# Side-chain swaps in a nanobody against a Streptomyces SHS2 domain-containing protein

The target was an SHS2 domain-containing protein from Streptomyces.

Target sequence, possibly a single domain of the protein: MEVRQAGHSSVPHLTDLRVLAWAPTREECLAQAVQAMTEAIADPASAGPGAATRELDTVIPALRDEDLLLGLAEEFLHWLDAGGEVPVRAEVAAVPGGVRARVRLVRLRTLRTTGPAPVAVTDRGLSIGPAPDGWHCAVTLAV

Starting nanobody, numbered sequentially rather than by an antibody scheme: EVQLVESGGGLVQAGGSLRLSCVASGITDSLDWMAWYRQPPGNERDWVATIYEDITVYADSVKGRFTVSRDNAKNTLYLQMNSLEPEDTATYYCWDFHRRIWGQGTLVTVSS

This is the structural model for those sequences.
Amino acid sequence: MEVRQAGHSSVPHLTDLRVLAWAPTREECLAQAVQAMTEAIADPASAGPGAATRELDTVIPALRDEDLLLGLAEEFLHWLDAGGEVPVRAEVAAVPGGVRARVRLVRLRTLRTTGPAPVAVTDRGLSIGPAPDGWHCAVTLAV
Amino acid sequence: EVQLVESGGGLVQAGGSLRLSCVASGITDSLDWMAWYRQPPGNERDWVATIYEDITVYADSVKGRFTVSRDNAKNTLYLQMNSLEPEDTATYYCWDFHRRIWGQGTLVTVSS
Repeated sequence: MEVRQAGHSSVPHLTDLRVLAWAPTREECLAQAVQAMTEAIADPASAGPGAATRELDTVIPALRDEDLLLGLAEEFLHWLDAGGEVPVRAEVAAVPGGVRARVRLVRLRTLRTTGPAPVAVTDRGLSIGPAPDGWHCAVTLAV
Repeated sequence: EVQLVESGGGLVQAGGSLRLSCVASGITDSLDWMAWYRQPPGNERDWVATIYEDITVYADSVKGRFTVSRDNAKNTLYLQMNSLEPEDTATYYCWDFHRRIWGQGTLVTVSS
């Protein structure tokens, strides 16, 4: 089975935002999911030259893969709620007891918005795991 | 126990159309996260399309020609294949991401 190249997709649906991501590794799949959440609400390429960015490095402590994805989705919501910021680039690496996320944040108001901002994540609509062609994850956010 | 059974394969002329079905049996919630894969003769199994809720994603080689859909009332996943080419000849499999199970496969042969 050939490993599928990294990618993601997202679409608003009624009161939900649905995110699907895939990649050769768990960490890359998690990074794709974060990028998909941004792309569901804004065009990250629409930032003008000179738009201010902020680098952030954070650790998501968790033992289960689903809890790592939930933690990242909750961090996404926190960046948006606390500072009006979204990640336009994300890198994820494994660390003892969790993952480390390095993100480049920009103010959402500097981007062309394309959908409503999510307000919550549900763990019932959340899954991540290996598949024959790499890692896959799915998450549903309330809008 | 959940089982997946594909059907609808057969011999078809190039340019033709065919619809594959994947029926889930056993105790199952909706088929909200499923995929189609195919294995051409003598080759490895390749990804074709994925459906998650109402997101659909297609391999470049089938985009615009193939459509995946789902009928939750029948616990059935479909793959509508149009404008078939000889390169689409393969055994087609459905995959359930939640349960990590394959179906048995259905053979599609596209003749020139």

All structures and binding effects described here were predicted by computation, and none was measured.

## Round 1: Trp33 to Leu

Swapping Trp33 to Leu in the nanobody's first binding loop, CDR1, gave a better predicted binder. The tryptophan had rested against target Leu20, Ser127, His136, Cys137 and Ala138, a patch that leucine only grazed. Elsewhere, binder Tyr37 reached target Pro132 and binder Glu53 formed a salt bridge with target Arg124, while binder Trp95 lost target Ala131.

The bulky indole may have crowded this surface, with the smaller side chain letting the nanobody settle more comfortably. The Leu33 design became the reference, the running best on which the next swap was made.

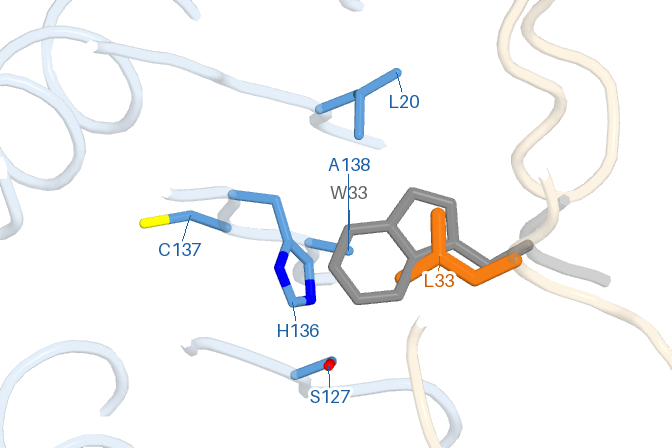
Trp33 to Leu beside target Leu20, Ser127, His136, Cys137 and Ala138, with the old side chain gray, the new one orange and target residues blue. Here and below, any dashes link polar atoms that lie close in one sampled model; the discussion ignores those that don't recur across predictions.

## Round 2: Asp54 to Glu

Predicted affinity rose with the swap of Asp54 to Glu in CDR2. Both acids lay against target His13, hydrogen-bonded to it and formed a salt bridge with target Arg18, though glutamate no longer packed against that arginine. Binder Tyr52 gained target Val139 and binder Ile55 gained target Ser10, while the bridge from binder Glu53 to target Arg124 disappeared.

The extra methylene perhaps preserved the charge pair while giving neighboring residues room to fit. Glu54 was carried forward.

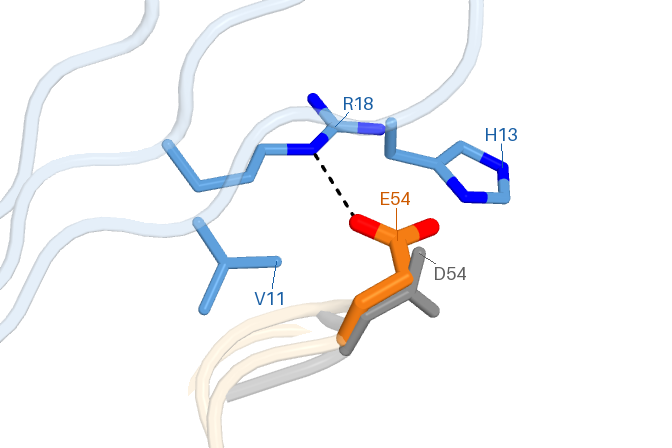
Asp54 to Glu, with target Val11, His13 and Arg18.

## Round 3: Tyr52 to Asp

The calculation strongly disfavored Tyr52 to Asp in CDR2. In the reference, the tyrosine lay across target Arg18, Val19, Leu20, Ala138 and Val139 and hydrogen-bonded to Thr140. With aspartate, the nanobody could not be placed reliably, so there were no new contacts to interpret. A short, charged side chain probably could not replace a ring covering these largely nonpolar strand residues. Tyr52 stayed.

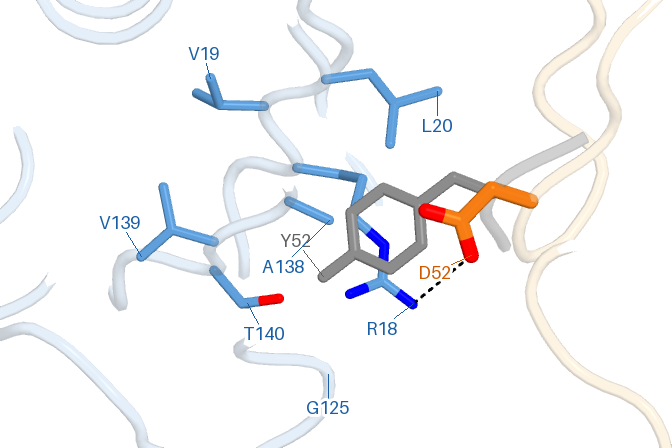
Tyr52 to Asp, with target residues including Arg18, Leu20, Ala138 and Thr140.

## Round 4: Tyr52 to Arg

At the same position, Tyr52 to Arg made a far poorer predicted binder. Again, no trustworthy arrangement of the complex emerged. Arginine had length but lacked the aromatic ring, and it would have brought a positive charge near target Arg18. Since both charges fared badly, the site likely suited tyrosine's combination of a neutral, flat surface and a hydroxyl. The reference was unchanged.

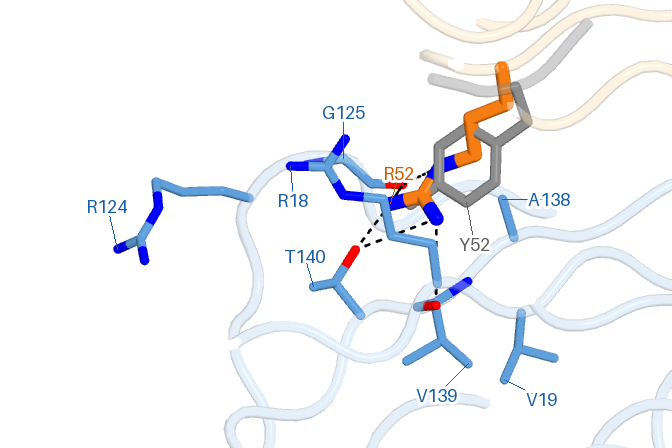
Tyr52 to Arg, with target residues including Arg18, Arg124, Ala138 and Thr140.

## Round 5: Glu53 to Leu

Changing Glu53 to Leu in CDR2 left predicted affinity about the same. Leucine leaned on target Arg18 as glutamate had. Binder Tyr52 picked up target Gly125, while binder Ile55 drew away from target Ser9, Ser10 and Val19. The acid therefore seemed dispensable here, at least when a hydrocarbon side chain could lie along the arginine. With no clear gain, the swap was not kept.

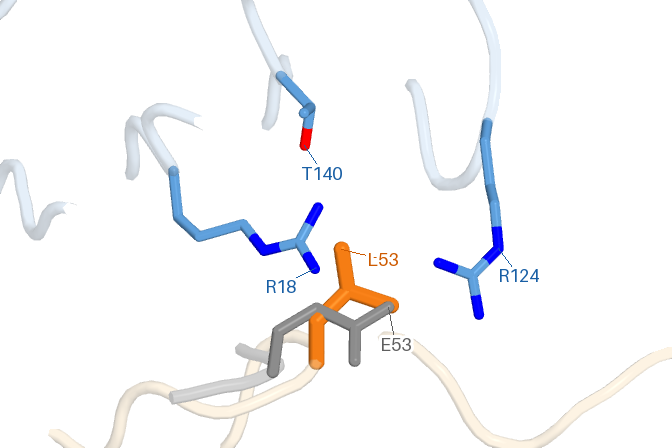
Glu53 to Leu near target Arg18, Arg124 and Thr140.

## Round 6: Thr50 to Val

The predicted effect of Thr50 to Val, also in CDR2, was strongly negative. Either residue made only glancing contact with target Arg4 and Leu20. Binder Glu53 gained a salt bridge with target Arg18, and binder Tyr52 lost target Val139.

These small shifts did not explain so large a drop. Valine replaced a hydroxyl with a methyl, so one possibility was that the hydroxyl supported the nanobody's own structure. Thr50 was retained.

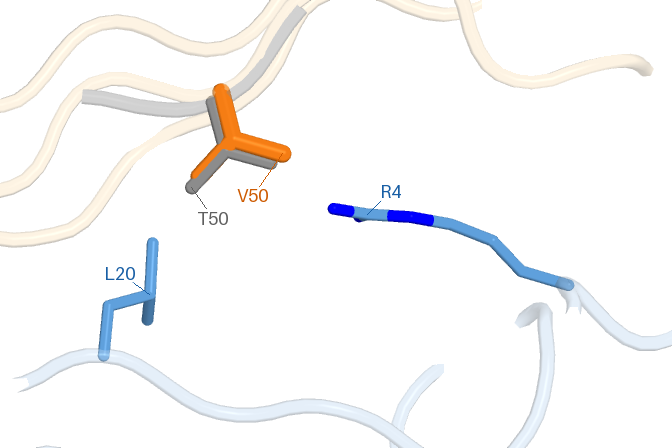
Thr50 to Val, with target Arg4 and Leu20.

## Round 7: Ile55 to Gly

Predicted affinity fell sharply on swapping Ile55 to Gly in CDR2. Isoleucine had spanned two target strands, touching Ser9, Ser10 and Val11 on one and Arg18, Val19 and Leu20 on the other. The glycine variant yielded no dependable model of the complex. Removing the side chain presumably left that surface uncovered and may also have loosened the loop. The reference kept Ile55.

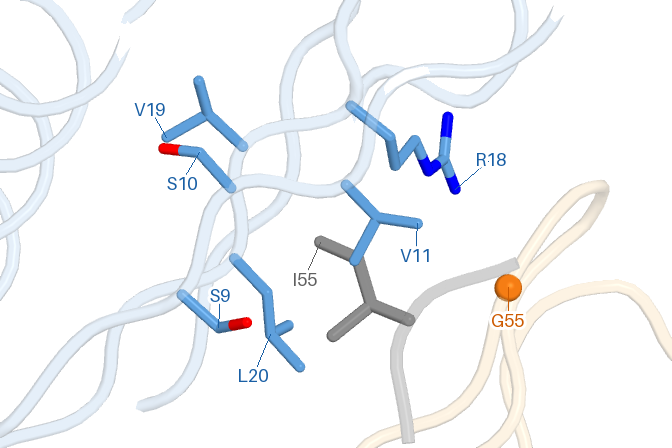
Ile55 to Gly, with target Ser9 through Val11 and Arg18 through Leu20.

## Round 8: Ile55 to Asp

Ile55 to Asp was predicted to diminish binding greatly. Aspartate touched target Val11 and His13, hydrogen-bonded to His13 and formed a salt bridge with Arg18, but it gave up most of isoleucine's packing. Binder Glu54 lost its hold on target His13, and binder Tyr52 lost target Val19.

The new acid appeared to compete with Glu54 for the same partners, and its polar bonds seemingly could not repay the lost hydrophobic contact. The swap was discarded.

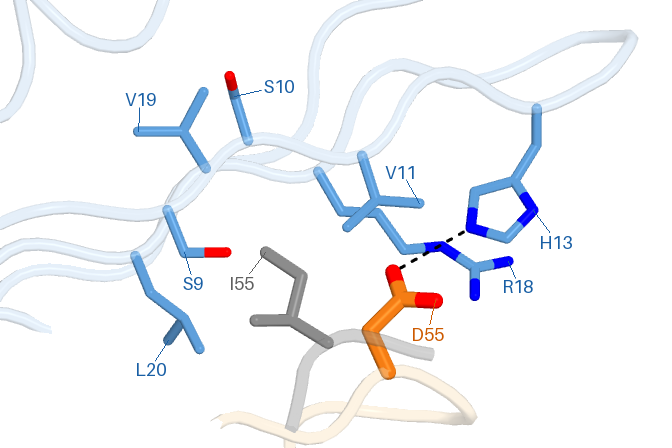
Ile55 to Asp among target residues including Val11, His13, Arg18 and Leu20.

## Round 9: Arg100 to Ile

In CDR3, Arg100 to Ile produced a much poorer predicted binder. Arginine had rested on target Pro130, whereas isoleucine found no lasting partner, and binder Tyr52 slipped off target Val139. These modest losses did not by themselves account for the size of the effect. A branched, hydrophobic residue may have suited this part of the loop poorly. Arg100 remained.

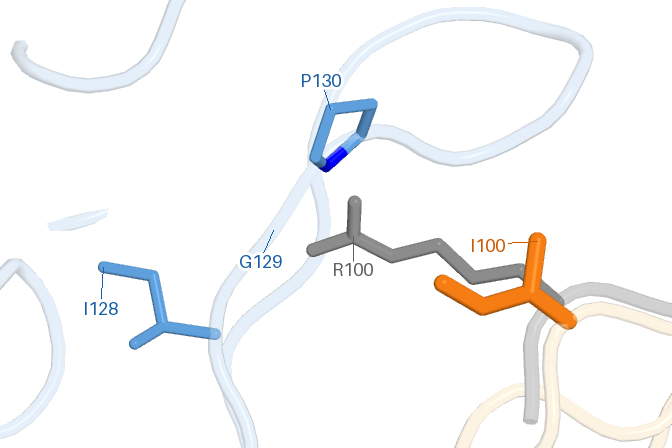
Arg100 to Ile near target Ile128, Gly129 and Pro130.

## Round 10: Glu54 to Arg

Reversing a CDR2 charge with Glu54 to Arg was heavily disfavored by the calculation. Arginine kept the contact and hydrogen bond with target His13, but the salt bridge from this position to target Arg18 was gone. Binder Glu53 paired with that arginine instead, and binder Tyr52 lost target Val139.

Attraction had probably turned into repulsion, which the neighboring acid could not offset. The reference held on to Glu54.

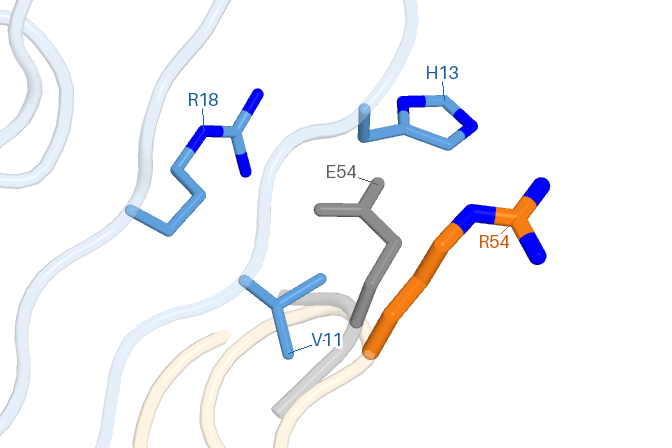
Glu54 to Arg, with target Val11, His13 and Arg18.

## Round 11: Glu53 to Gln

Swapping Glu53 to Gln in CDR2 had a negative predicted effect. Glutamine still lay against target Arg18 and even added a hydrogen bond to it, with no changes elsewhere, so the contacts left the decline unexplained. Loss of charge alone was an unlikely cause, since neutral leucine had been tolerated. An added hydrogen bond was thus no guarantee of improvement, and Glu53 stayed.

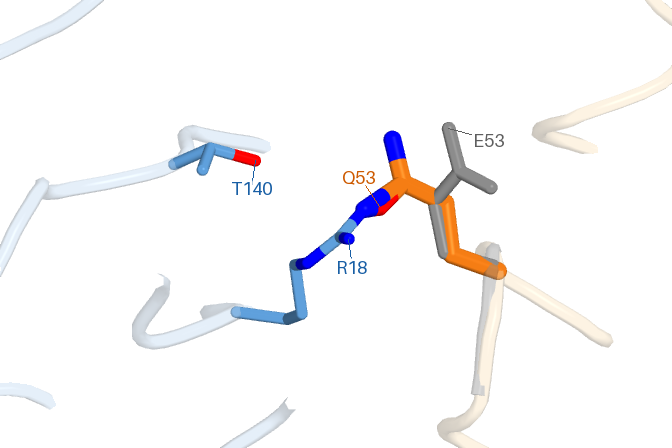
Glu53 to Gln beside target Arg18 and Thr140.

## Round 12: Arg100 to Ser

The predicted effect of Arg100 to Ser in CDR3 was roughly neutral. Like isoleucine, serine gave up target Pro130 and made no persistent contact of its own, but this time the rest of the interface was undisturbed. The comparison suggested that the proline contact mattered little and that the penalty in round 9 came from isoleucine itself. Serine offered no advantage and was not adopted.

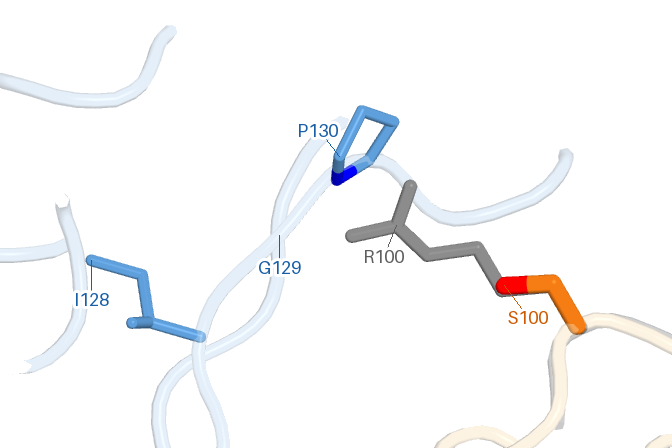
Arg100 to Ser near target Ile128, Gly129 and Pro130.

## Round 13: His98 to Arg

His98 to Arg in CDR3 was predicted to boost binding. Histidine had simply touched target Gly125, in a loop. Arginine kept that contact and added a hydrogen bond to the glycine's backbone, at no cost to other contacts. Its long, flexible side chain and hydrogen-bond donors plausibly suited a stretch of backbone left accessible by glycine. Arg98 joined Leu33 and Glu54 in the reference.

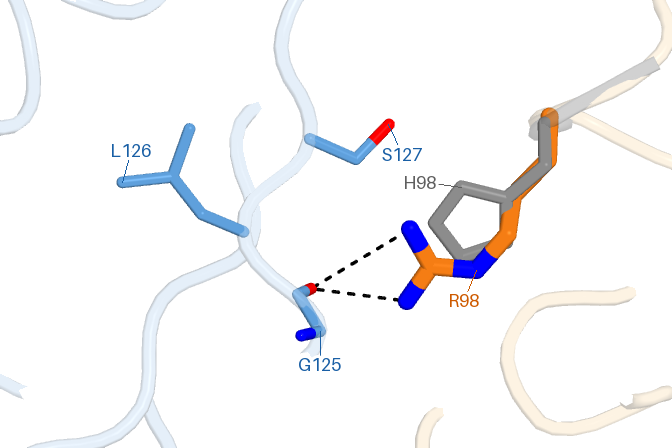
His98 to Arg, with target Gly125, Leu126 and Ser127.

## Round 14: Leu33 to Trp

With Leu33 to Trp, which restored the original CDR1 residue, predicted affinity fell steeply. Leucine had by now settled against target Ala138, and tryptophan again covered that residue along with Leu20, Ser127, His136 and Cys137. Binder Trp95 regained target Ala131, and binder Tyr52 hydrogen-bonded to the backbone of target Gly125. However, binder Arg98 lost that glycine entirely, and binder Tyr37 lost target Pro132.

The large ring apparently won local contact at the expense of a better fit elsewhere, in agreement with round 1. Leu33 was kept.

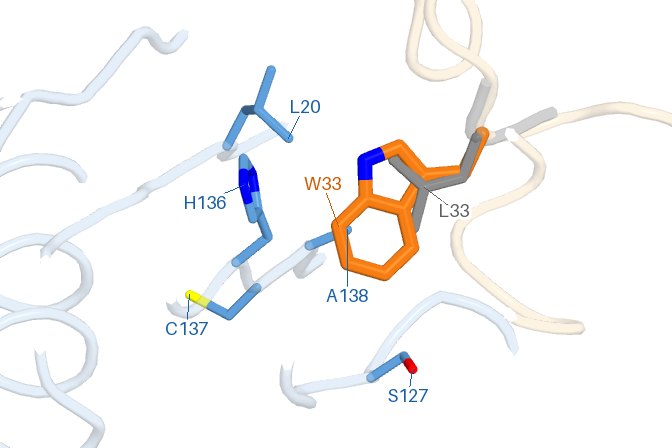
Leu33 to Trp beside target Leu20, Ser127, His136, Cys137 and Ala138.

## Round 15: Arg98 to Tyr

The design carrying Arg98 to Tyr in CDR3 was a far poorer predicted binder. Tyrosine still hydrogen-bonded to the backbone of target Gly125, but it leaned on Ser127 instead of the glycine. Binder Tyr52 also bonded to that backbone while losing target Val139, and binder Leu33 lost target Ala138.

The backbone bond alone was evidently not enough. The rigid ring may have displaced its neighbors, or arginine's charge may have mattered. The reference retained Arg98.

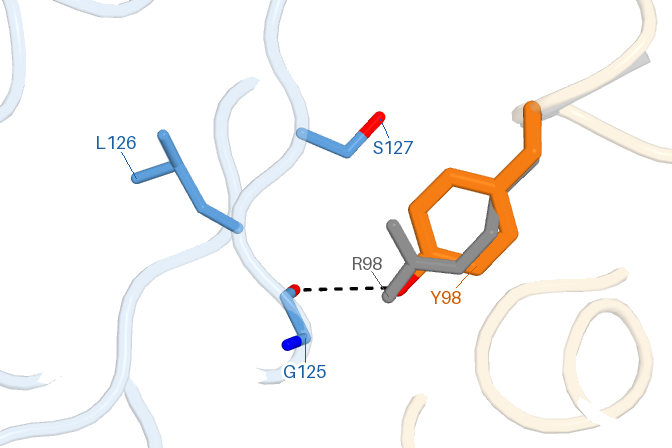
Arg98 to Tyr, with target Gly125, Leu126 and Ser127.

## The final design and what the predictions favored

The best design overall came from round 13 and combined Trp33 to Leu, Asp54 to Glu and His98 to Arg. It was a far better predicted binder than the starting nanobody, and its interface was modelled with confidence.

Final sequence: EVQLVESGGGLVQAGGSLRLSCVASGITDSLDLMAWYRQPPGNERDWVATIYEEITVYADSVKGRFTVSRDNAKNTLYLQMNSLEPEDTATYYCWDFRRRIWGQGTLVTVSS

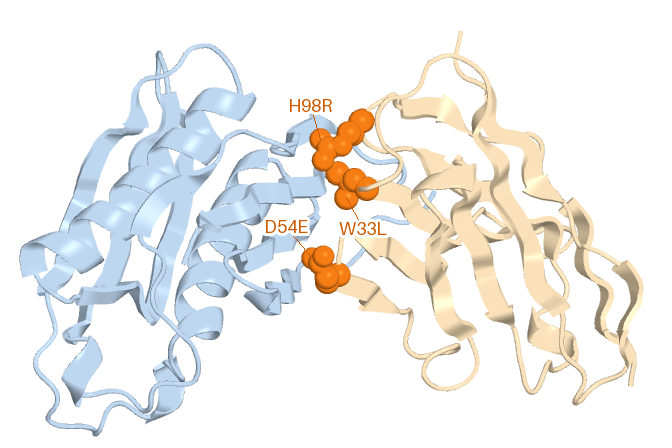
The final complex, with the target pale blue, the binder pale orange and the side chains that differ from the start as orange spheres.

The predictions favored a CDR2 that covered the target's strands around Arg18, Val19 and Leu20, using aromatic Tyr52 and hydrophobic Ile55. They also favored an acid at binder position 54, preferably glutamate, facing target His13 and Arg18. At binder position 33, leucine was preferred to the larger tryptophan, and at 98 a flexible arginine reaching target Gly125 did best. Framework residues Tyr37, Glu44, Arg45, Trp47 and Trp102, along with binder Val57, Trp95 and Phe97, completed the modelled interface but were never varied.

The calculation disfavored charge at binder position 52, glycine or aspartate at 55, a positive charge at 54, large rings at 33 and 98, and valine in place of Thr50. Positions 53 and 100 were only selectively tolerant: the first accepted leucine but not glutamine, and the second serine but not isoleucine. Overall, the predictions favored side chains that fitted their own patch of the target while leaving their neighbors well placed.